# Fitting a nanobody to a DUF503 domain

The site on this target, a DUF503 domain-containing protein from Chloroflexota, mixes oily and charged side chains across strands and loops. A binder faces the problem of covering nonpolar surface without burying an unpaired charge or stripping water from a polar group that finds no new partner.

Target sequence: MIVSVCKLFLILPSRSLKDKRRIVRSLTEKAASRFRISVSEVDSNDVPAAAVIGMSSVSSESRHANSIIDRAIEFIQAERPDIEMMDVERETLTGF

Starting nanobody (VHH) sequence: EVQLVESGGGLVQAGGSLRLSCVASGIIRPIKAVAWYRQPPGNERDWVATIGRTMPLYADSVKGRFTVSRDNAKNTLYLQMNSLEPEDTATYYCWDILRKIWGQGTLVTVSS

Backbone model:
């Protein structure tokens, strides 16, 4: 069993925590639905302009699991070009 | 430990300009992303601007008057404040977004 995971560190055009929650919810729901993967805000904070999104994909093959995460990242960038992706942490878990 | 130090605050008349600096101490790597906030007397902190790798973002109240910039060689971020109004009176803070640290603040007072 292969699990591909990532954390996306995002800068948002958000002026309040309410705006942040709306934007993050929209992104996470759309990505989860489009790619049928687990997507959630992680490492929550009180900074309106910043969010961390975690994603995971499960497959029998590393290439497939990683490809889904790659496409999800590209989708997020295309959906909200006004958001900056400041850092991407990735790992592929194979020993299951 | 990393510390942020704001400087450049002071007293200025309406219509004037100030440039604030935010310098990181105790680190070699550049600051990747900063938000500027301000706290008017007796009020909560308000977001002012954010700068990451690309185009900066501004609150509507300061757009066109304030400009953020960075000098990575000096590990310093700037907030250029033009056409200042009395409503801009506040303590200004920089916030390192990834490290989650606040500076101590610098007071800006704009007199009418």

All structures and changes in binding described here come from computation, not experiment. Residues are numbered sequentially along each chain, not by an antibody scheme. The starting nanobody has no reliably modelled position on the target, and each design is compared with the current lead, the best so far.

## 1. T50V and R53N

Editing CDR2 with T50V and R53N gives a design predicted to bind better, and it becomes the current lead. A definite binding arrangement now emerges. The binder's V50 rests against target V47, while its N53 lies on target M86 and makes a backbone hydrogen bond with target E84. Valine replaces threonine's hydroxyl with a methyl, which plausibly suits a nonpolar neighbour, but the two edits arrive together and neither can claim the gain.

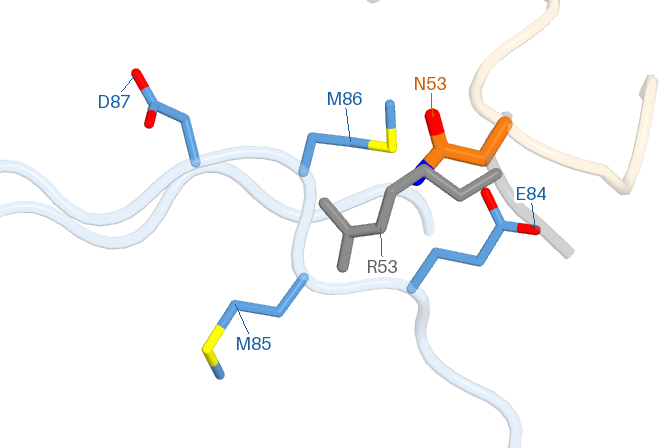
The R53N edit near target E84, M85, M86 and D87, with the old side chain in gray, the new one in orange and target residues in blue. Each close-up shows one of several predicted models, with close polar atoms joined by dashes; a bond that most other predictions lack is treated as absent in the text.

## 2. G52D

With G52D in CDR2, the nanobody is predicted to bind far worse. The glycine only grazes target I11, E84 and M86, and with aspartate the model finds no dependable placement. There may be no room for a side chain here, and a negative charge beside target E84 could add to the cost. Glycine stays.

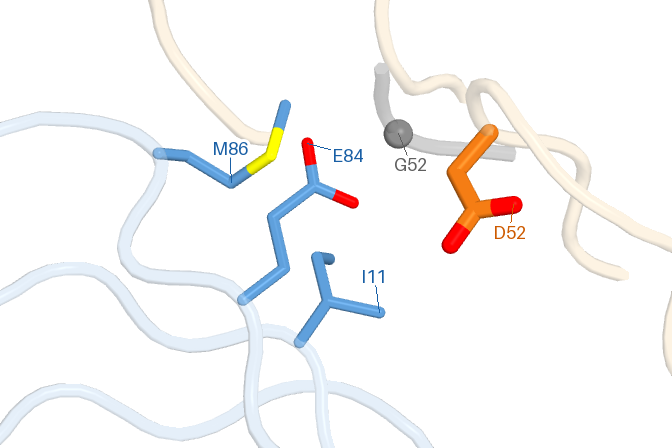
The G52D edit beside target I11, E84 and M86.

## 3. L98I

The CDR3 edit L98I is predicted to bind better and is carried forward. Leucine and isoleucine both sit against target F9 and D87. Elsewhere, binder M55 gains contact with target L12, while binder K32 loses a salt bridge to target D87. Isoleucine branches closer to the backbone and may seat the loop differently, but the contacts do not clearly explain the gain.

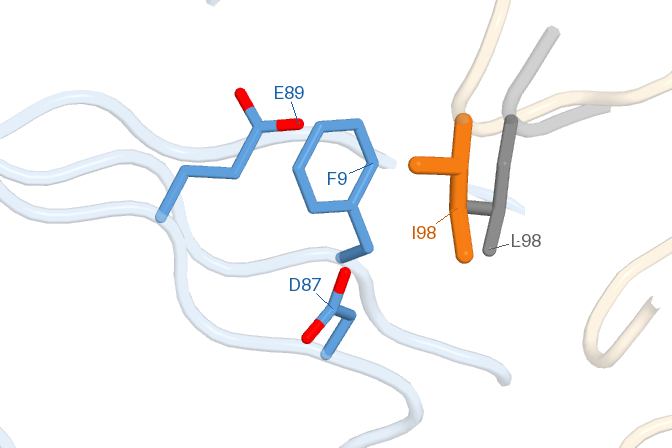
The L98I edit with target F9, D87 and E89.

## 4. A33F

A33F, in CDR1, yields a new lead that is predicted to bind better. Alanine reaches only target M86, whereas phenylalanine also meets F9, L10, I11 and A50. The ring probably helps by filling space over this nonpolar patch of strands.

Other contacts shift too. Binder V50, L57 and I97 pick up target I11, P13 and V47, respectively. Binder Y37 loses its hydrogen bond and packing with target D46, and binder W95 leaves target N45.

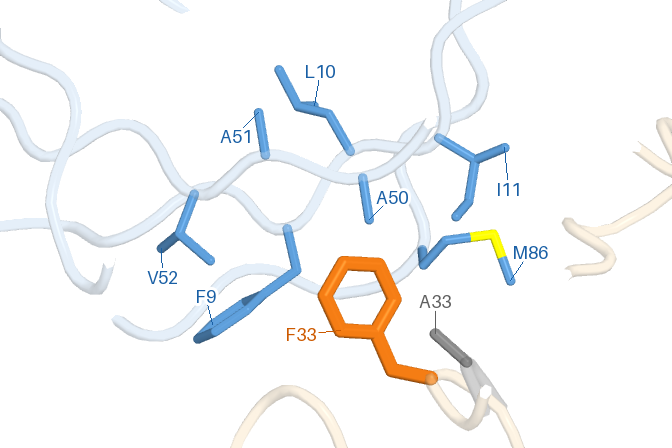
The A33F edit among target F9, L10, I11, A50, A51, V52 and M86.

## 5. F33V

Changing the same position with F33V makes the design bind worse in the prediction, so phenylalanine remains. Valine keeps no consistent contact with the patch that the ring covers, and binder I97 loses target V47. The contacts of binder Y37 with target D46 and binder W95 with target N45 return without making up the difference. Nonpolar character alone seems insufficient here without the reach to go with it.

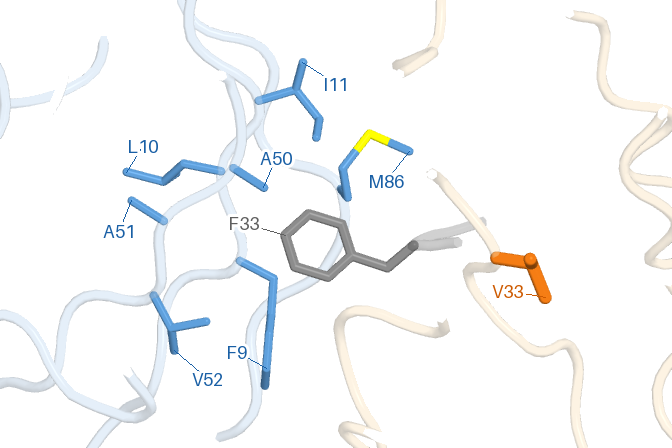
The F33V edit facing target F9, L10, I11, A50, A51, V52 and M86.

## 6. A35E

The CDR1 edit A35E is predicted to bind much worse and is dropped. Alanine sits just within reach of target V47, while the glutamate design has no trustworthy modelled complex. A likely cause is a longer, charged side chain forced into a tight, nonpolar space.

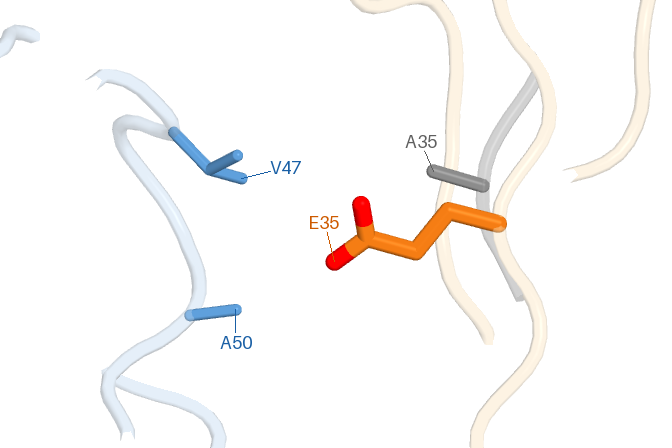
The A35E edit near target V47 and A50.

## 7. F33A and K100E

Combining F33A in CDR1 with K100E in CDR3 gives a design expected to bind worse, and neither edit is kept. Alanine retains only target M86 from the ring's partners. Binder K100 donates a hydrogen bond to the backbone of target S44, whereas glutamate lacks that bond and presses against the like-charged target D43.

Binder M55 also loses target I11, L12 and P13, although binder Y37 regains target D46 and binder T54 packs against target E84. Either edit could account for the decline.

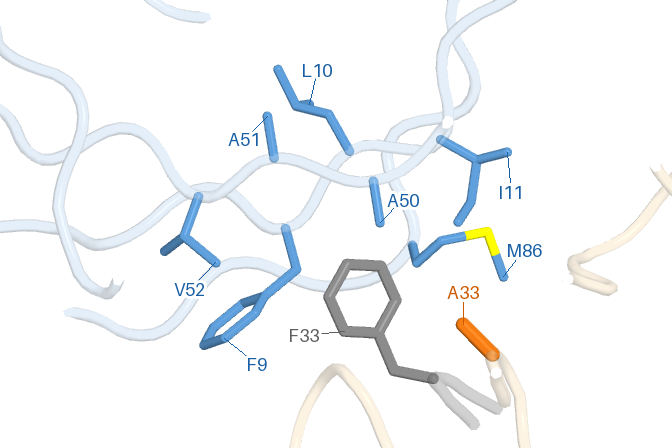
The F33A edit with target F9, L10, I11, A50, A51, V52 and M86.

## 8. I51L

I51L, in CDR2, leaves predicted binding essentially unchanged, and the current lead keeps isoleucine. Both side chains merely brush target M86. The position appears peripheral enough for their difference in shape to matter little.

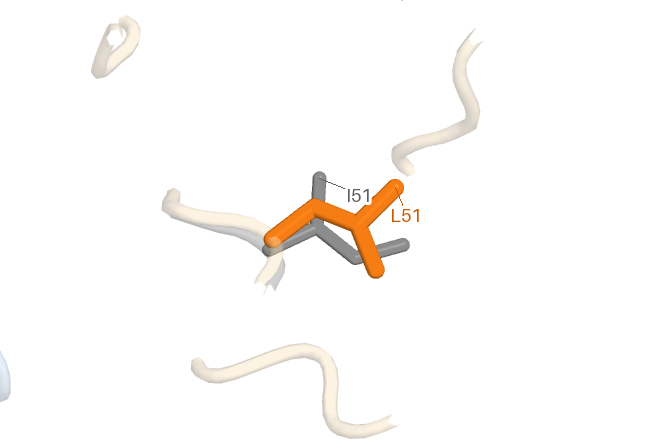
The I51L edit, with no target residue near enough to be drawn.

## 9. N53K and K100N

Together, N53K in CDR2 and K100N in CDR3 are predicted to bind far worse, and both are set aside. Binder K53 still lies on target M86 but lacks the backbone hydrogen bond with target E84. The shorter N100 loses the bond to target S44 and finds no lasting partner.

Binder M55 again comes away from target I11, L12 and P13, while binder Y37 and W95 return to target D46 and N45. Losing polar anchors in two loops may unseat the nanobody, though the blame cannot be divided between the edits.

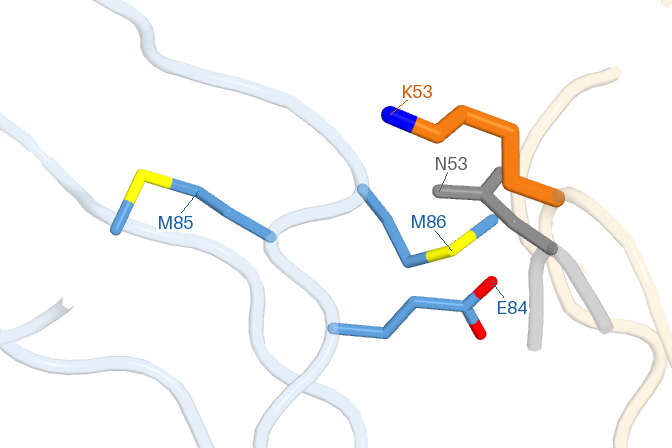
The N53K edit beside target E84, M85 and M86.

## 10. G52N

For G52N in CDR2, the prediction is much worse binding, so glycine is retained. Its light contact with target I11, E84 and M86 gives way to a complex that cannot be modelled with confidence. Because neutral asparagine fares as poorly as aspartate, charge alone is an unlikely explanation. Limited room, or a backbone shape that favors glycine, would fit both results.

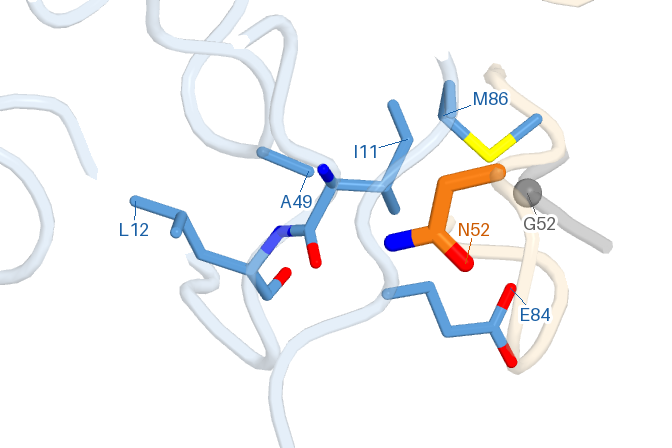
The G52N variant laid onto the earlier design's pose, with target I11, L12, A49, E84 and M86.

## 11. A35R

A35R in CDR1 is also predicted to bind far worse and is not adopted. Where alanine skims target V47, arginine leaves the nanobody without a credible placement. Both signs of charge have now fared badly here, which suggests that the space cannot take bulk, buried charge or either one.

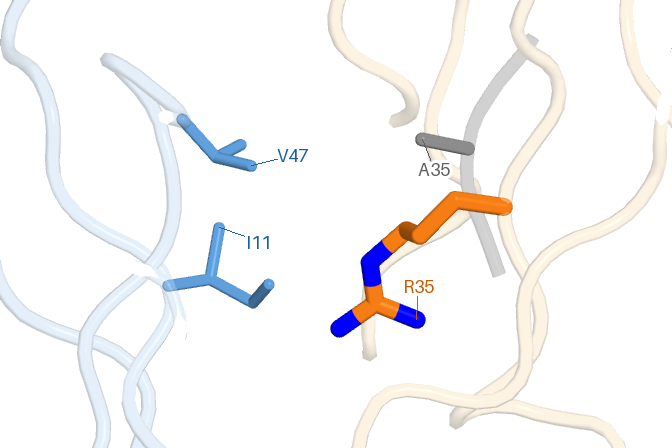
The A35R edit near target I11 and V47.

## 12. R29I

The design carrying R29I in CDR1 is predicted to bind worse, so arginine stays. Binder R29 forms a salt bridge with target D87, while isoleucine holds no regular contact, and binder L57 also loses target P13. A long, positive side chain probably suits this acidic spot in a way that a shorter hydrocarbon cannot.

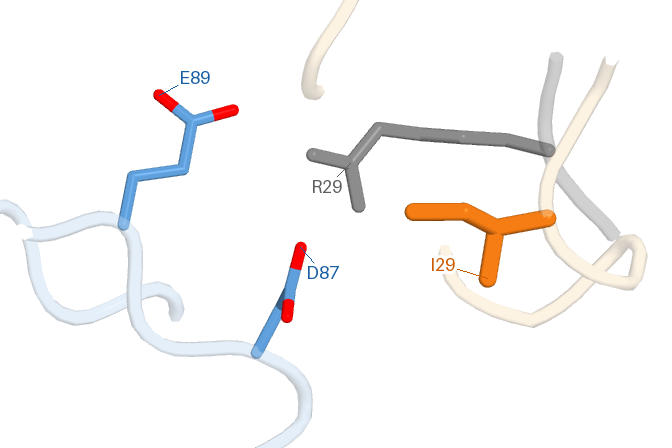
The R29I edit with target D87 and E89.

## 13. T54D and I98V

Pairing T54D in CDR2 with I98V in CDR3 is predicted to bind worse, leaving the current lead in place. Binder T54 hydrogen-bonds with target E84, including through the backbone. Aspartate loses those bonds and sets a negative charge beside the glutamate. Binder V98, like isoleucine, still touches target F9.

Elsewhere, binder L57 loses target P13 and binder Y37 regains target D46. Charge repulsion is the more visible problem, but a cost from the smaller valine cannot be excluded.

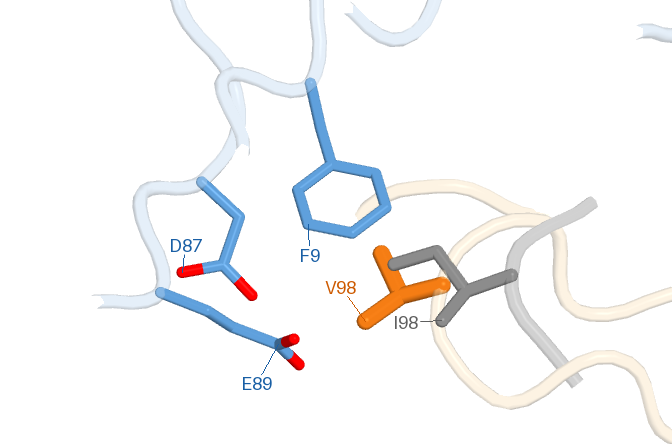
The I98V edit beside target F9, D87 and E89.

## 14. L57V

With L57V in CDR2, the nanobody is predicted to bind better, and this design takes over as the current lead. Leucine lies against target P13 and A49, whereas valine keeps A49 and exchanges P13 for R15. The binder's framework W47 gains target R15 and A49, and its N53 adds a hydrogen bond to the backbone of target M86. The shorter side chain may let the nanobody settle closer to these loops.

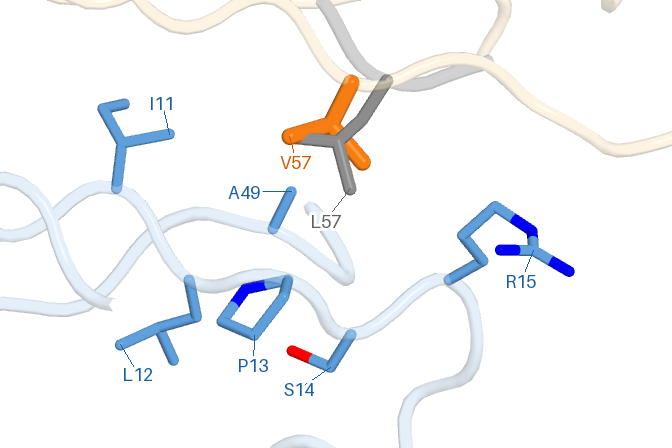
The L57V edit among target I11, L12, P13, S14, R15 and A49.

## 15. F33A

Made on its own, F33A is predicted to bind far worse, and phenylalanine is kept. In the current lead the ring spans target F9, L10, I11, A50, V52 and M86, of which alanine holds only M86. Binder A35 loses target V47, binder W47 loses target A49, and binder N53 loses its bond to the target M86 backbone.

New contacts from binder I97 to target A50 and binder I98 to target D87 do not compensate. The ring appears to support the surrounding interface as well as covering its own patch.

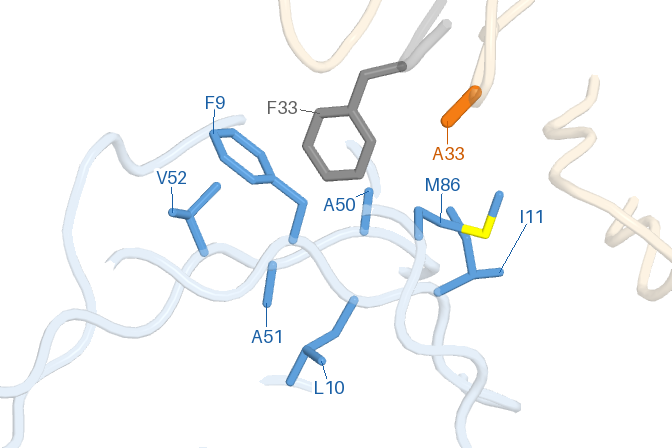
The F33A edit opposite target F9, L10, I11, A50, A51, V52 and M86.

## 16. I97L

I97L, in CDR3, is predicted to bind worse and is not carried forward. Both side chains pack against target N45 and V47, but with leucine, binder A35 loses its contact with target V47. The different branching may disturb the local fit, although the contacts offer only a partial explanation.

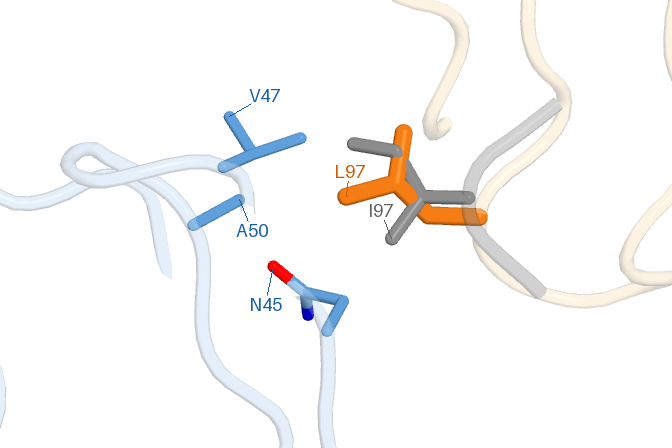
The I97L edit near target N45, V47 and A50.

## What this target asks of a binder

The best design overall is design 14, which carries A33F, T50V, R53N, L57V and L98I. It is predicted to bind far better than the starting nanobody, with a confidently modelled interface.

Final sequence: EVQLVESGGGLVQAGGSLRLSCVASGIIRPIKFVAWYRQPPGNERDWVAVIGNTMPVYADSVKGRFTVSRDNAKNTLYLQMNSLEPEDTATYYCWDIIRKIWGQGTLVTVSS

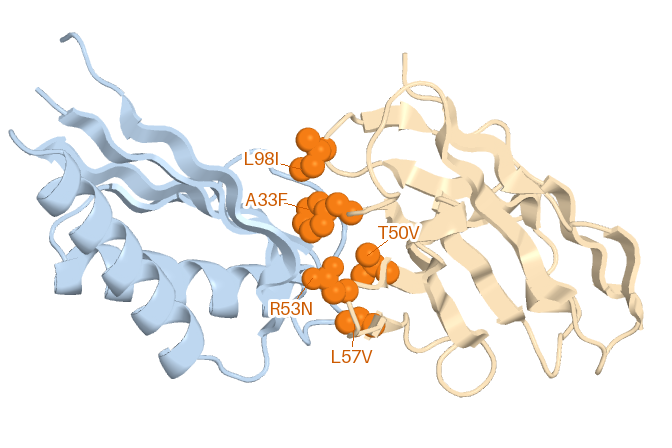
The whole final complex, with the target in pale blue, the binder in pale orange and side chains that differ from the start as orange spheres.

The predictions favor a large nonpolar side chain at binder position 33, where phenylalanine covers target F9, L10, I11, A50, V52 and M86 and outperforms alanine and valine. Around it, they favor isoleucine over leucine at binder positions 97 and 98, against target V47 and F9 respectively, and valine over leucine at 57. Binder Y37, W47 and V50 also surround target V47, and binder M55 covers target I11 and L12.

The preferred polar contacts run from binder N53 and T54 to target E84, from N53 to the target M86 backbone, and from binder K100 to the target S44 backbone. These positions were only edited in pairs, so their individual worth is uncertain. Binder D60 forms a salt bridge with target R15, though the like-charged binder K63 lies nearby. Arginine is favored over isoleucine at binder position 29, even though its bridge to target D87 is not among the final modelled contacts.

The predictions argue most strongly against shrinking binder F33 to alanine and against putting larger polar or charged side chains in place of binder G52 or A35. More tentatively, they disfavor acidic residues facing target D43 or E84, and suggest that restoring the contact between binder Y37 and target D46 is not worth giving up others.